Fitting a nanobody to ribosomal protein uL23

A surface that mixes oily side chains with charged and polar groups poses an awkward chemical problem. A binder can gain by shielding the oily parts from water, but any polar group it buries along the way loses its water partners and needs new ones. The site here, on large ribosomal subunit protein uL23 from Trueperaceae, is such a mixture: leucines, phenylalanines, a valine and a proline lie among an arginine, a histidine and a glutamine.

The target sequence is: MNPHDILLRPVLSEKAVNIIGAGKYSFFVHPHANRSQVKTAVERVFNVDVTKINMQNVRSKEKRLGKYVGRTPKRKKAIVTLAEGQRIQQLEGLT

The starting binder, a nanobody, is: EVQLVESGGGLVQAGGSLRLSCVASGITISNRLLAWYRQPPGNERDWVATIQGASTNYADSVKGRFTVSRDNAKNTLYLQMNSLEPEDTATYYCWDFSLNIWGQGTLVTVSS

The two are predicted to dock like this:
């Protein structure tokens, strides 16, 4: 898997933004990415040290567009914890 | 090699308008999360606007005055800046989230 395809976008929900102060950053990642791939991608892309990763699958939800019914795509979310004192400043400014 | 190249900066009077361009090479910008940042003289780089797909978001200080857009055929990100104020004076950068890469910047100076 190409390393630049691992991190898709930051998760910027209120819950995700609230834990940035604790050094925790949330990302949507490629559905087939494993913990090791996500750790390496975050560390290489942002030049930080990741001490902990929590992965979760985000369930597909039903989506309505008038009379048509579809589903949101399956997503994978990663919550990474950075080494003490490290920050990803770019992601803190997006709010 | 992936590159982002900003252009369109210059000197403009307060109340004026300017459009910045960011031409990407080595990547295709469609569906990517891209952003504009700015660095005022002597200050840190501040977020301005983000685009991914059809979704756009803006810093409160520029909302209603700035519009981010892209042209996938030209592989170019745009920032339309209207009603410019002296506080908008900065070097403007485009940024790609997935690669954490920056352009070299384009200077915007807004005089009163």

All structures here are computer models, and the binding outcomes are predicted from them, not measured. Residues are numbered sequentially along each chain, without an antibody numbering scheme.

At the start, the binder's CDR3 runs across the target's L7 to P10 stretch and the nearby helices, with CDR1, CDR2 and part of the framework also making contact. Each mutant is made from, and compared with, the best design so far, which we call the current lead.

The first mutant, N100→K in CDR3, probably lowers affinity sharply, according to the model. In the lead, the binder's N100 hydrogen-bonds to the target's Q90 and to the backbone of V45, while resting against the helical residues V45 and F46. With lysine, no reliable binding pose emerges. A long, charged side chain is plausibly a poor substitute for a compact amide that can both donate and accept hydrogen bonds.

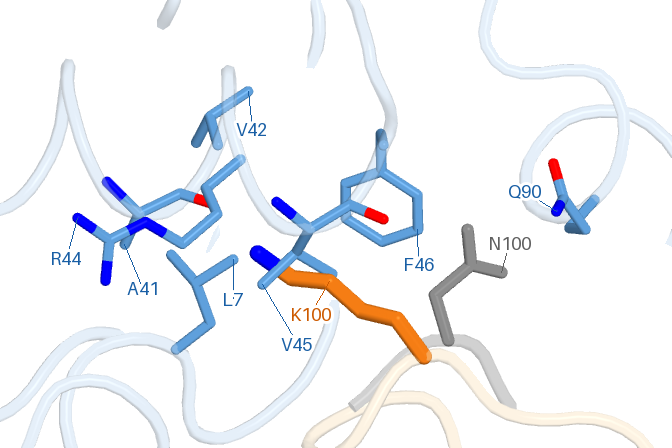
N100→K laid onto the earlier design's pose near target V45, F46 and Q90, with the old side chain in gray, the new one in orange and target residues in blue. Dashes in these pictures mark polar contacts in a single prediction; the discussion ignores those that don't recur across predictions.

N100→S is predicted to reduce affinity greatly compared with the current lead. Serine is small, neutral and able to hydrogen-bond, yet the model cannot place this binder with confidence either. Polarity alone seems insufficient: the hydroxyl may be too short to bridge the target's V45 backbone and Q90 as asparagine does.

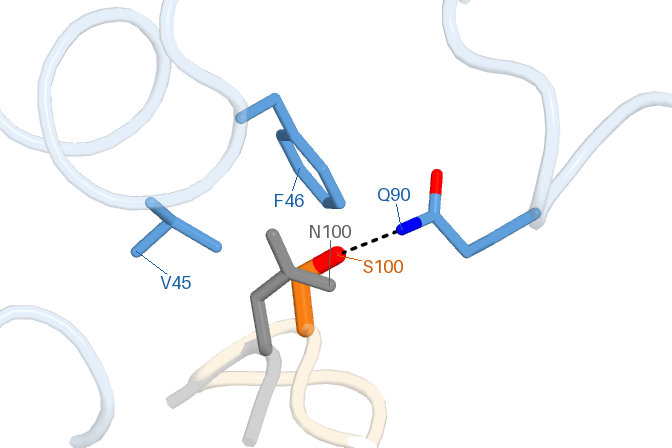
N100→S beside target V45, F46 and Q90.

With L99→D, one position earlier in CDR3, binding is expected to be strongly disfavored. The binder's leucine lies against H4, in a helix near the target's N-terminus, and the aspartate mutant has no dependable pose. An acid beside a histidine can look attractive, but histidine is mostly uncharged at neutral pH. The mutation may give up a nonpolar contact and bring in a charge with no good partner.

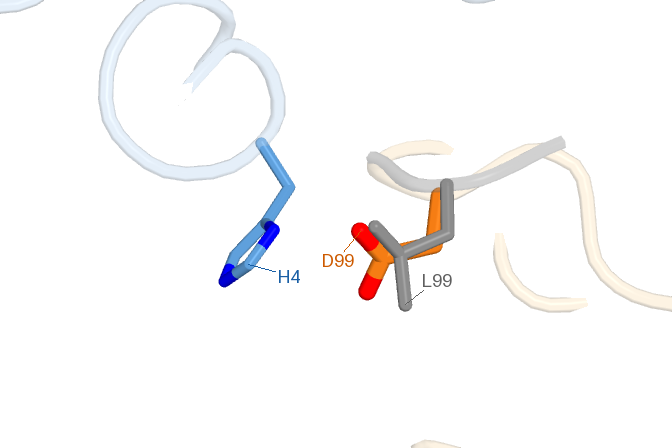
L99→D next to target H4.

For F97→K, also in CDR3, the computed verdict is highly detrimental. The binder's F97 nestles among the target's L7, L8, R9, P10, F27, F46 and L91, a largely hydrophobic pocket where strands and helices meet. Lysine leaves the model without a convincing complex. It lacks the ring's broad face, and burying its charge here, close to the target's R9, would probably be costly.

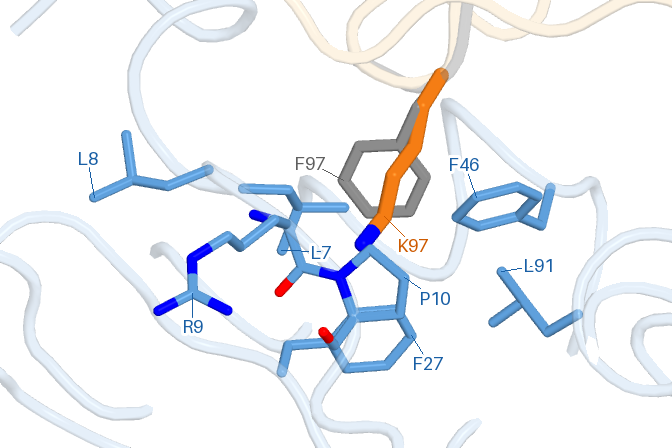
F97→K laid onto the earlier design's pose, among target L7, L8, R9, P10, F27, F46 and L91.

The binder bearing N100→A is predicted to fall far short of the current lead. Again there is no trustworthy pose to inspect. Alanine's methyl group should be compatible with the target's V45 and F46, but it makes no hydrogen bonds, which suggests that a small nonpolar contact cannot replace what the amide provides.

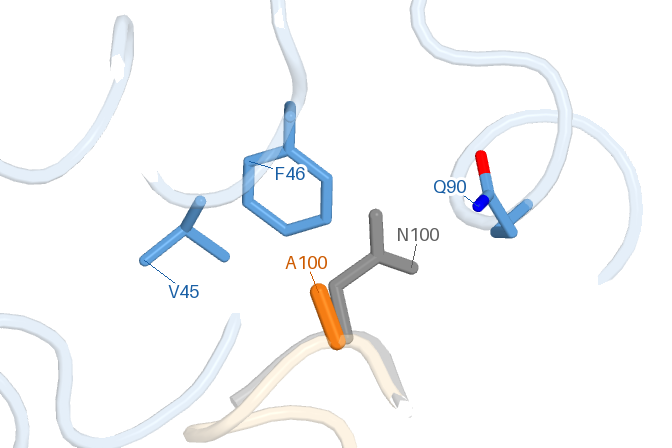
N100→A laid onto the earlier design's pose, with target V45, F46 and Q90.

In CDR1, L33→V pushes predicted binding downward. The binder's leucine sits against the target's P10, whereas valine touches R9 instead. Valine is shorter and branches closer to the backbone, so it probably cannot reach the proline ring, and its new contact apparently does not make up the difference.

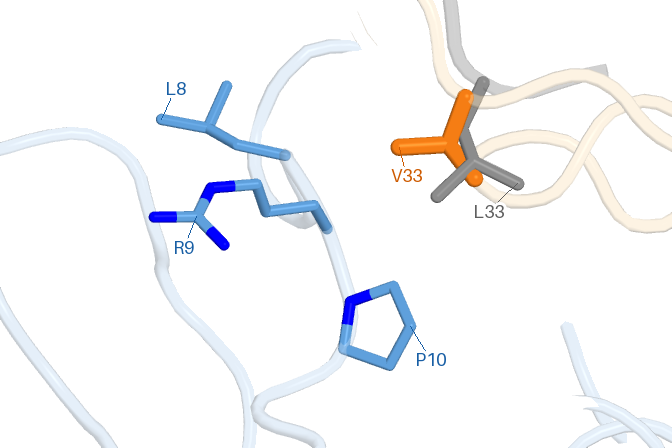
L33→V alongside target L8, R9 and P10.

According to the model, N100→G probably weakens binding a great deal. Glycine removes the side chain that meets the target's V45, F46 and Q90, and it may loosen CDR3 too. No pose is credible. With lysine, serine, alanine and glycine all faring alike, the simplest inference is that this spot needs asparagine's particular combination of reach and hydrogen bonding.

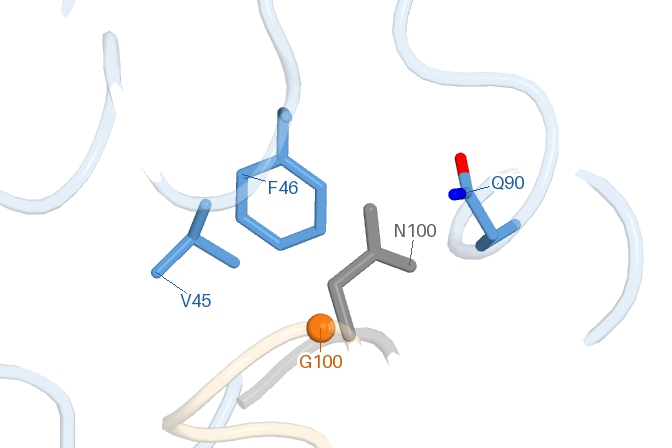
N100→G near target V45, F46 and Q90.

T50→D, in CDR2, is predicted to leave affinity about where it is. Threonine and aspartate both only graze the target's L94, so this position seems peripheral enough to tolerate a charge. The binder's Q52 picks up a hydrogen bond to the backbone of target L8, without any clear benefit. The lead keeps T50.

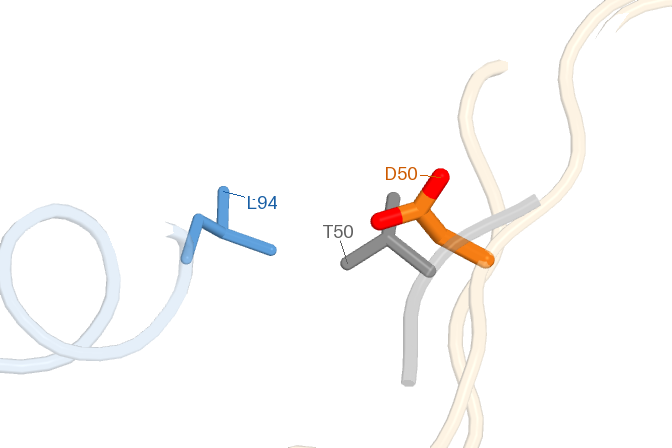
T50→D with target L94.

With Q52→D, also in CDR2, the interaction is expected to be favored. Glutamine already lies against the target's R9, a strand residue. Aspartate keeps that contact and adds a salt bridge to the arginine's positively charged tip. The likely advantage is an opposite charge delivered without giving up the close fit. This mutant becomes the current lead, and D52 is carried forward.

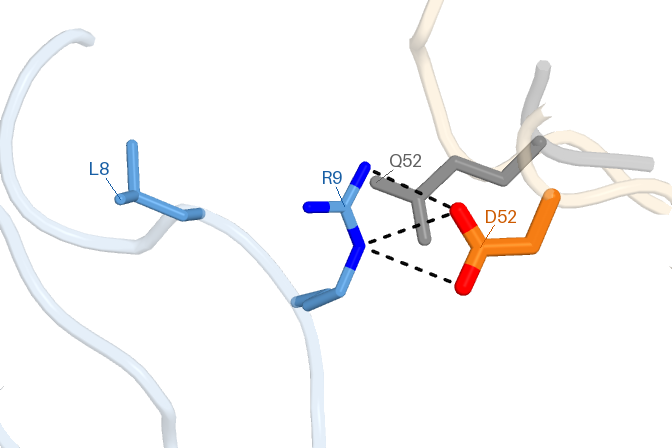
Q52→D beside target L8 and R9.

The computed verdict on W95→Y, at the base of CDR3, is a large loss. Tyrosine still leans on the target's Q90, as tryptophan does, but contacts shift elsewhere. The binder's F97 leaves target L7 and picks up L94, and its S98 gains a hydrogen bond to the L8 backbone. Meanwhile, binder W47 loses target G93, and D52 no longer lies snugly against R9. The larger tryptophan ring may help set how the whole binder sits, a role its own contact would not reveal.

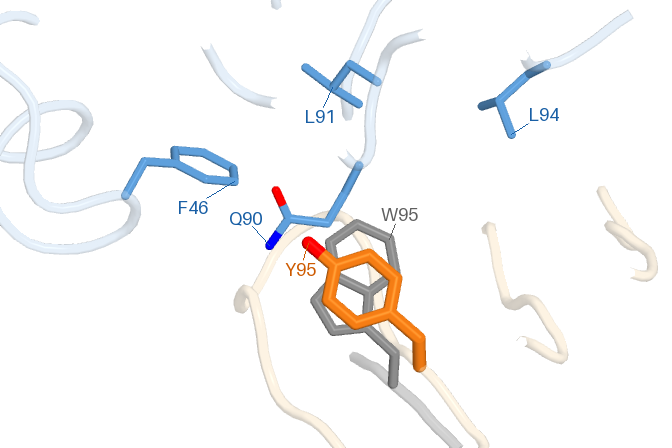
W95→Y with target F46, Q90, L91 and L94.

The binder bearing D52→E is predicted to perform far worse than the current lead. Glutamate still forms the salt bridge with the target's R9, but loses the close packing against it. Its extra methylene may make the pairing less snug and more costly to hold in place. The contacts do not fully explain so large a drop, but having a salt bridge is evidently not enough.

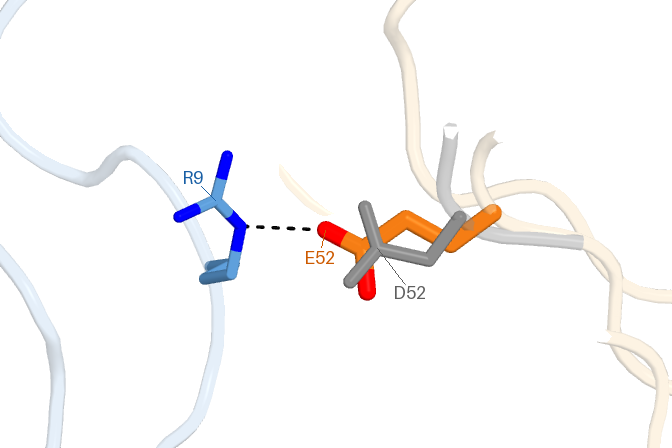
D52→E facing target R9.

F97→A pushes modeled binding steeply downward. Of the pocket that the phenylalanine fills, alanine reaches only the target's P10. The binder's S98 also loses its hydrogen bond to the backbone of target L7, and D52 loses its packing on R9, while L33 gains a contact with target L12. Since alanine brings no charge, this result and the lysine one together suggest that the ring itself matters, both filling the pocket and steadying its neighbors.

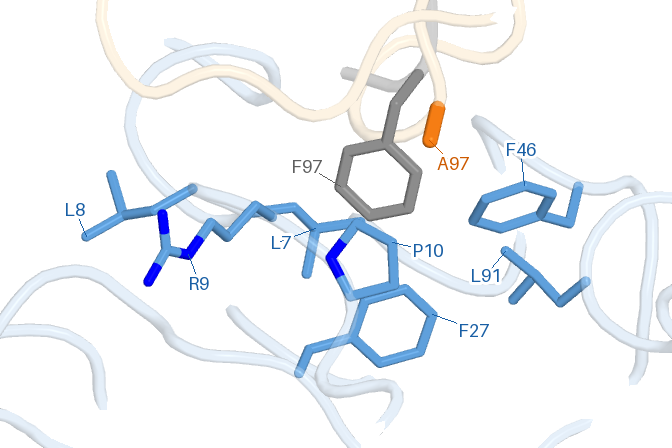
F97→A among target L7, L8, R9, P10, F27, F46 and L91.

By the model's account, L33→M probably boosts affinity. Methionine keeps the contact with the target's P10 and also reaches L94, in the tail at the target's C-terminus. A longer, flexible, nonpolar side chain seems able to span the two, which agrees with the predicted loss for the shorter valine. The current lead now carries both M33 and D52.

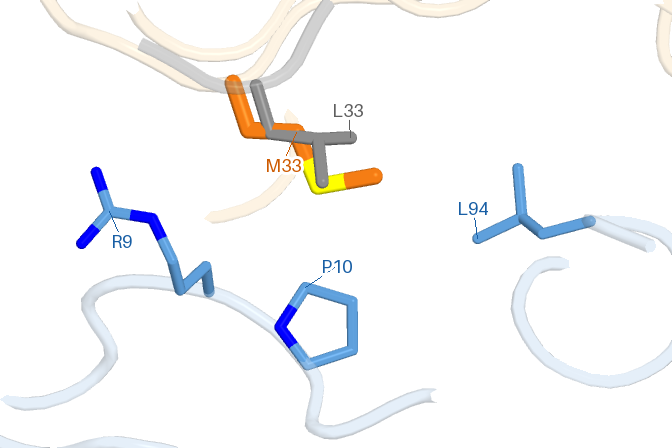
L33→M with target R9, P10 and L94.

L99→F is predicted to preserve affinity, with no clear gain over the current lead. Phenylalanine rests on the target's H4 much as leucine does, and the backbone of binder S98 gains a hydrogen bond to that histidine. The position appears to accept either hydrophobic shape without rewarding the extra bulk. L99 stays.

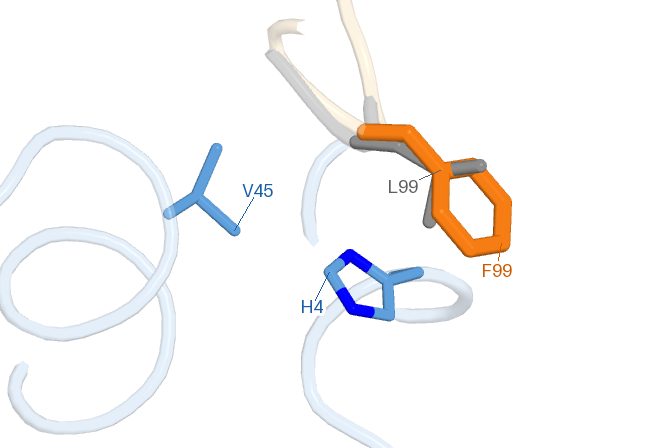
L99→F near target H4 and V45.

With D52→S, binding is expected to be disfavored. Serine hardly reaches the target's R9, so both the salt bridge and the packing disappear. Of the glutamine, aspartate, glutamate and serine seen here, only aspartate combines the two, which is probably why it does best. The lead keeps D52.

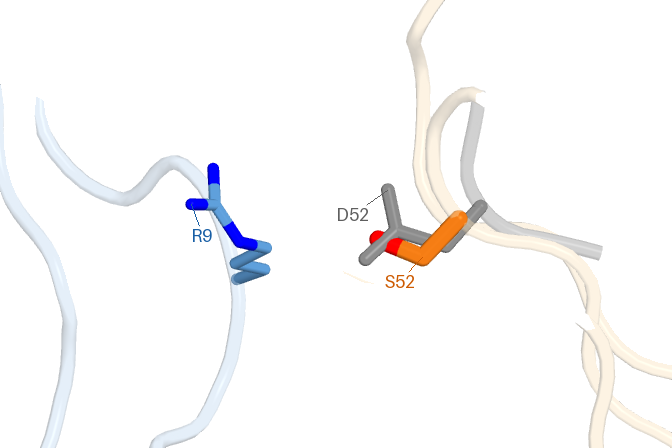
D52→S beside target R9.

For L99→N, the computed verdict is detrimental. Asparagine stays against the target's H4 and even hydrogen-bonds to it, but that bond may not repay the cost of shedding water and losing leucine's nonpolar surface. The pattern fits the rest of this position: phenylalanine is tolerated, a neutral polar residue costs something, and aspartate costs much more.

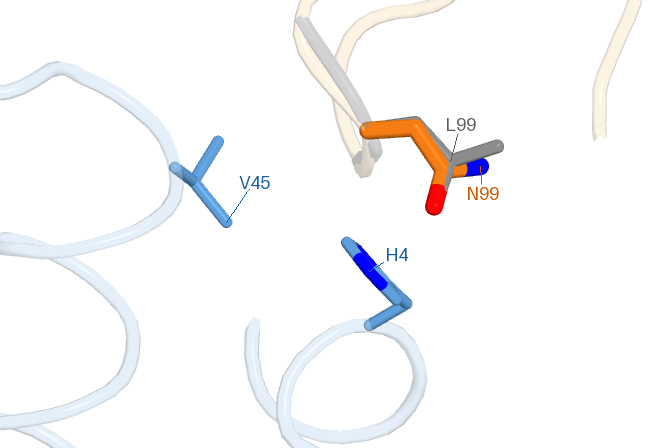
L99→N near target H4 and V45.

The best design overall is therefore the starting nanobody with L33→M + Q52→D. It is predicted to bind far better than the start, although its modeled interface carries only moderate confidence.

Its sequence is: EVQLVESGGGLVQAGGSLRLSCVASGITISNRMLAWYRQPPGNERDWVATIDGASTNYADSVKGRFTVSRDNAKNTLYLQMNSLEPEDTATYYCWDFSLNIWGQGTLVTVSS

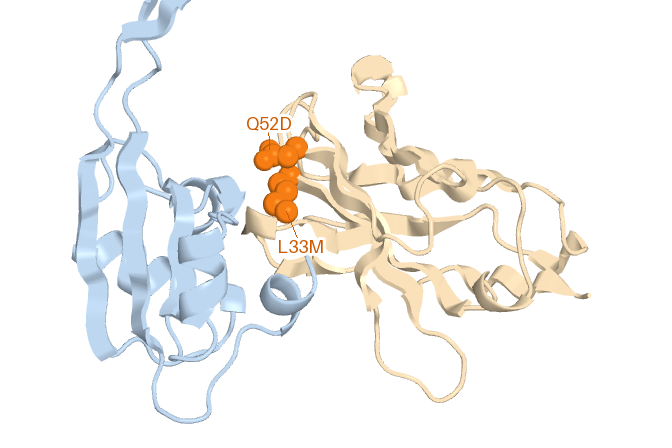
The whole final complex, with the target in pale blue, the binder in pale orange and the side chains changed by L33→M + Q52→D as orange spheres.

The predictions favor a binder anchored through CDR3. That means phenylalanine at 97 filling the pocket around the target's L7, F27, F46 and L91, asparagine at 100 bonding to the V45 backbone and Q90, and tryptophan at 95 against Q90. Position 99 does best with a sizable hydrophobic side chain, leucine or phenylalanine, over the target's H4. The binder's S98 and its framework residues Y37, W47 and W102 complete the modeled interface, though none is tested by mutation.

Beside that core, the predictions favor a short acid at binder position 52, held close against the target's R9, and a long, flexible hydrophobe at 33 that spans target P10 and L94. They argue against shrinking the side chains at 33, 95 or 97, putting a charge at 97, making 99 polar, swapping D52 for a longer acid or a small neutral residue, and replacing N100. On this surface, a hydrogen bond or salt bridge seems to pay only when the side chain also fits its surroundings.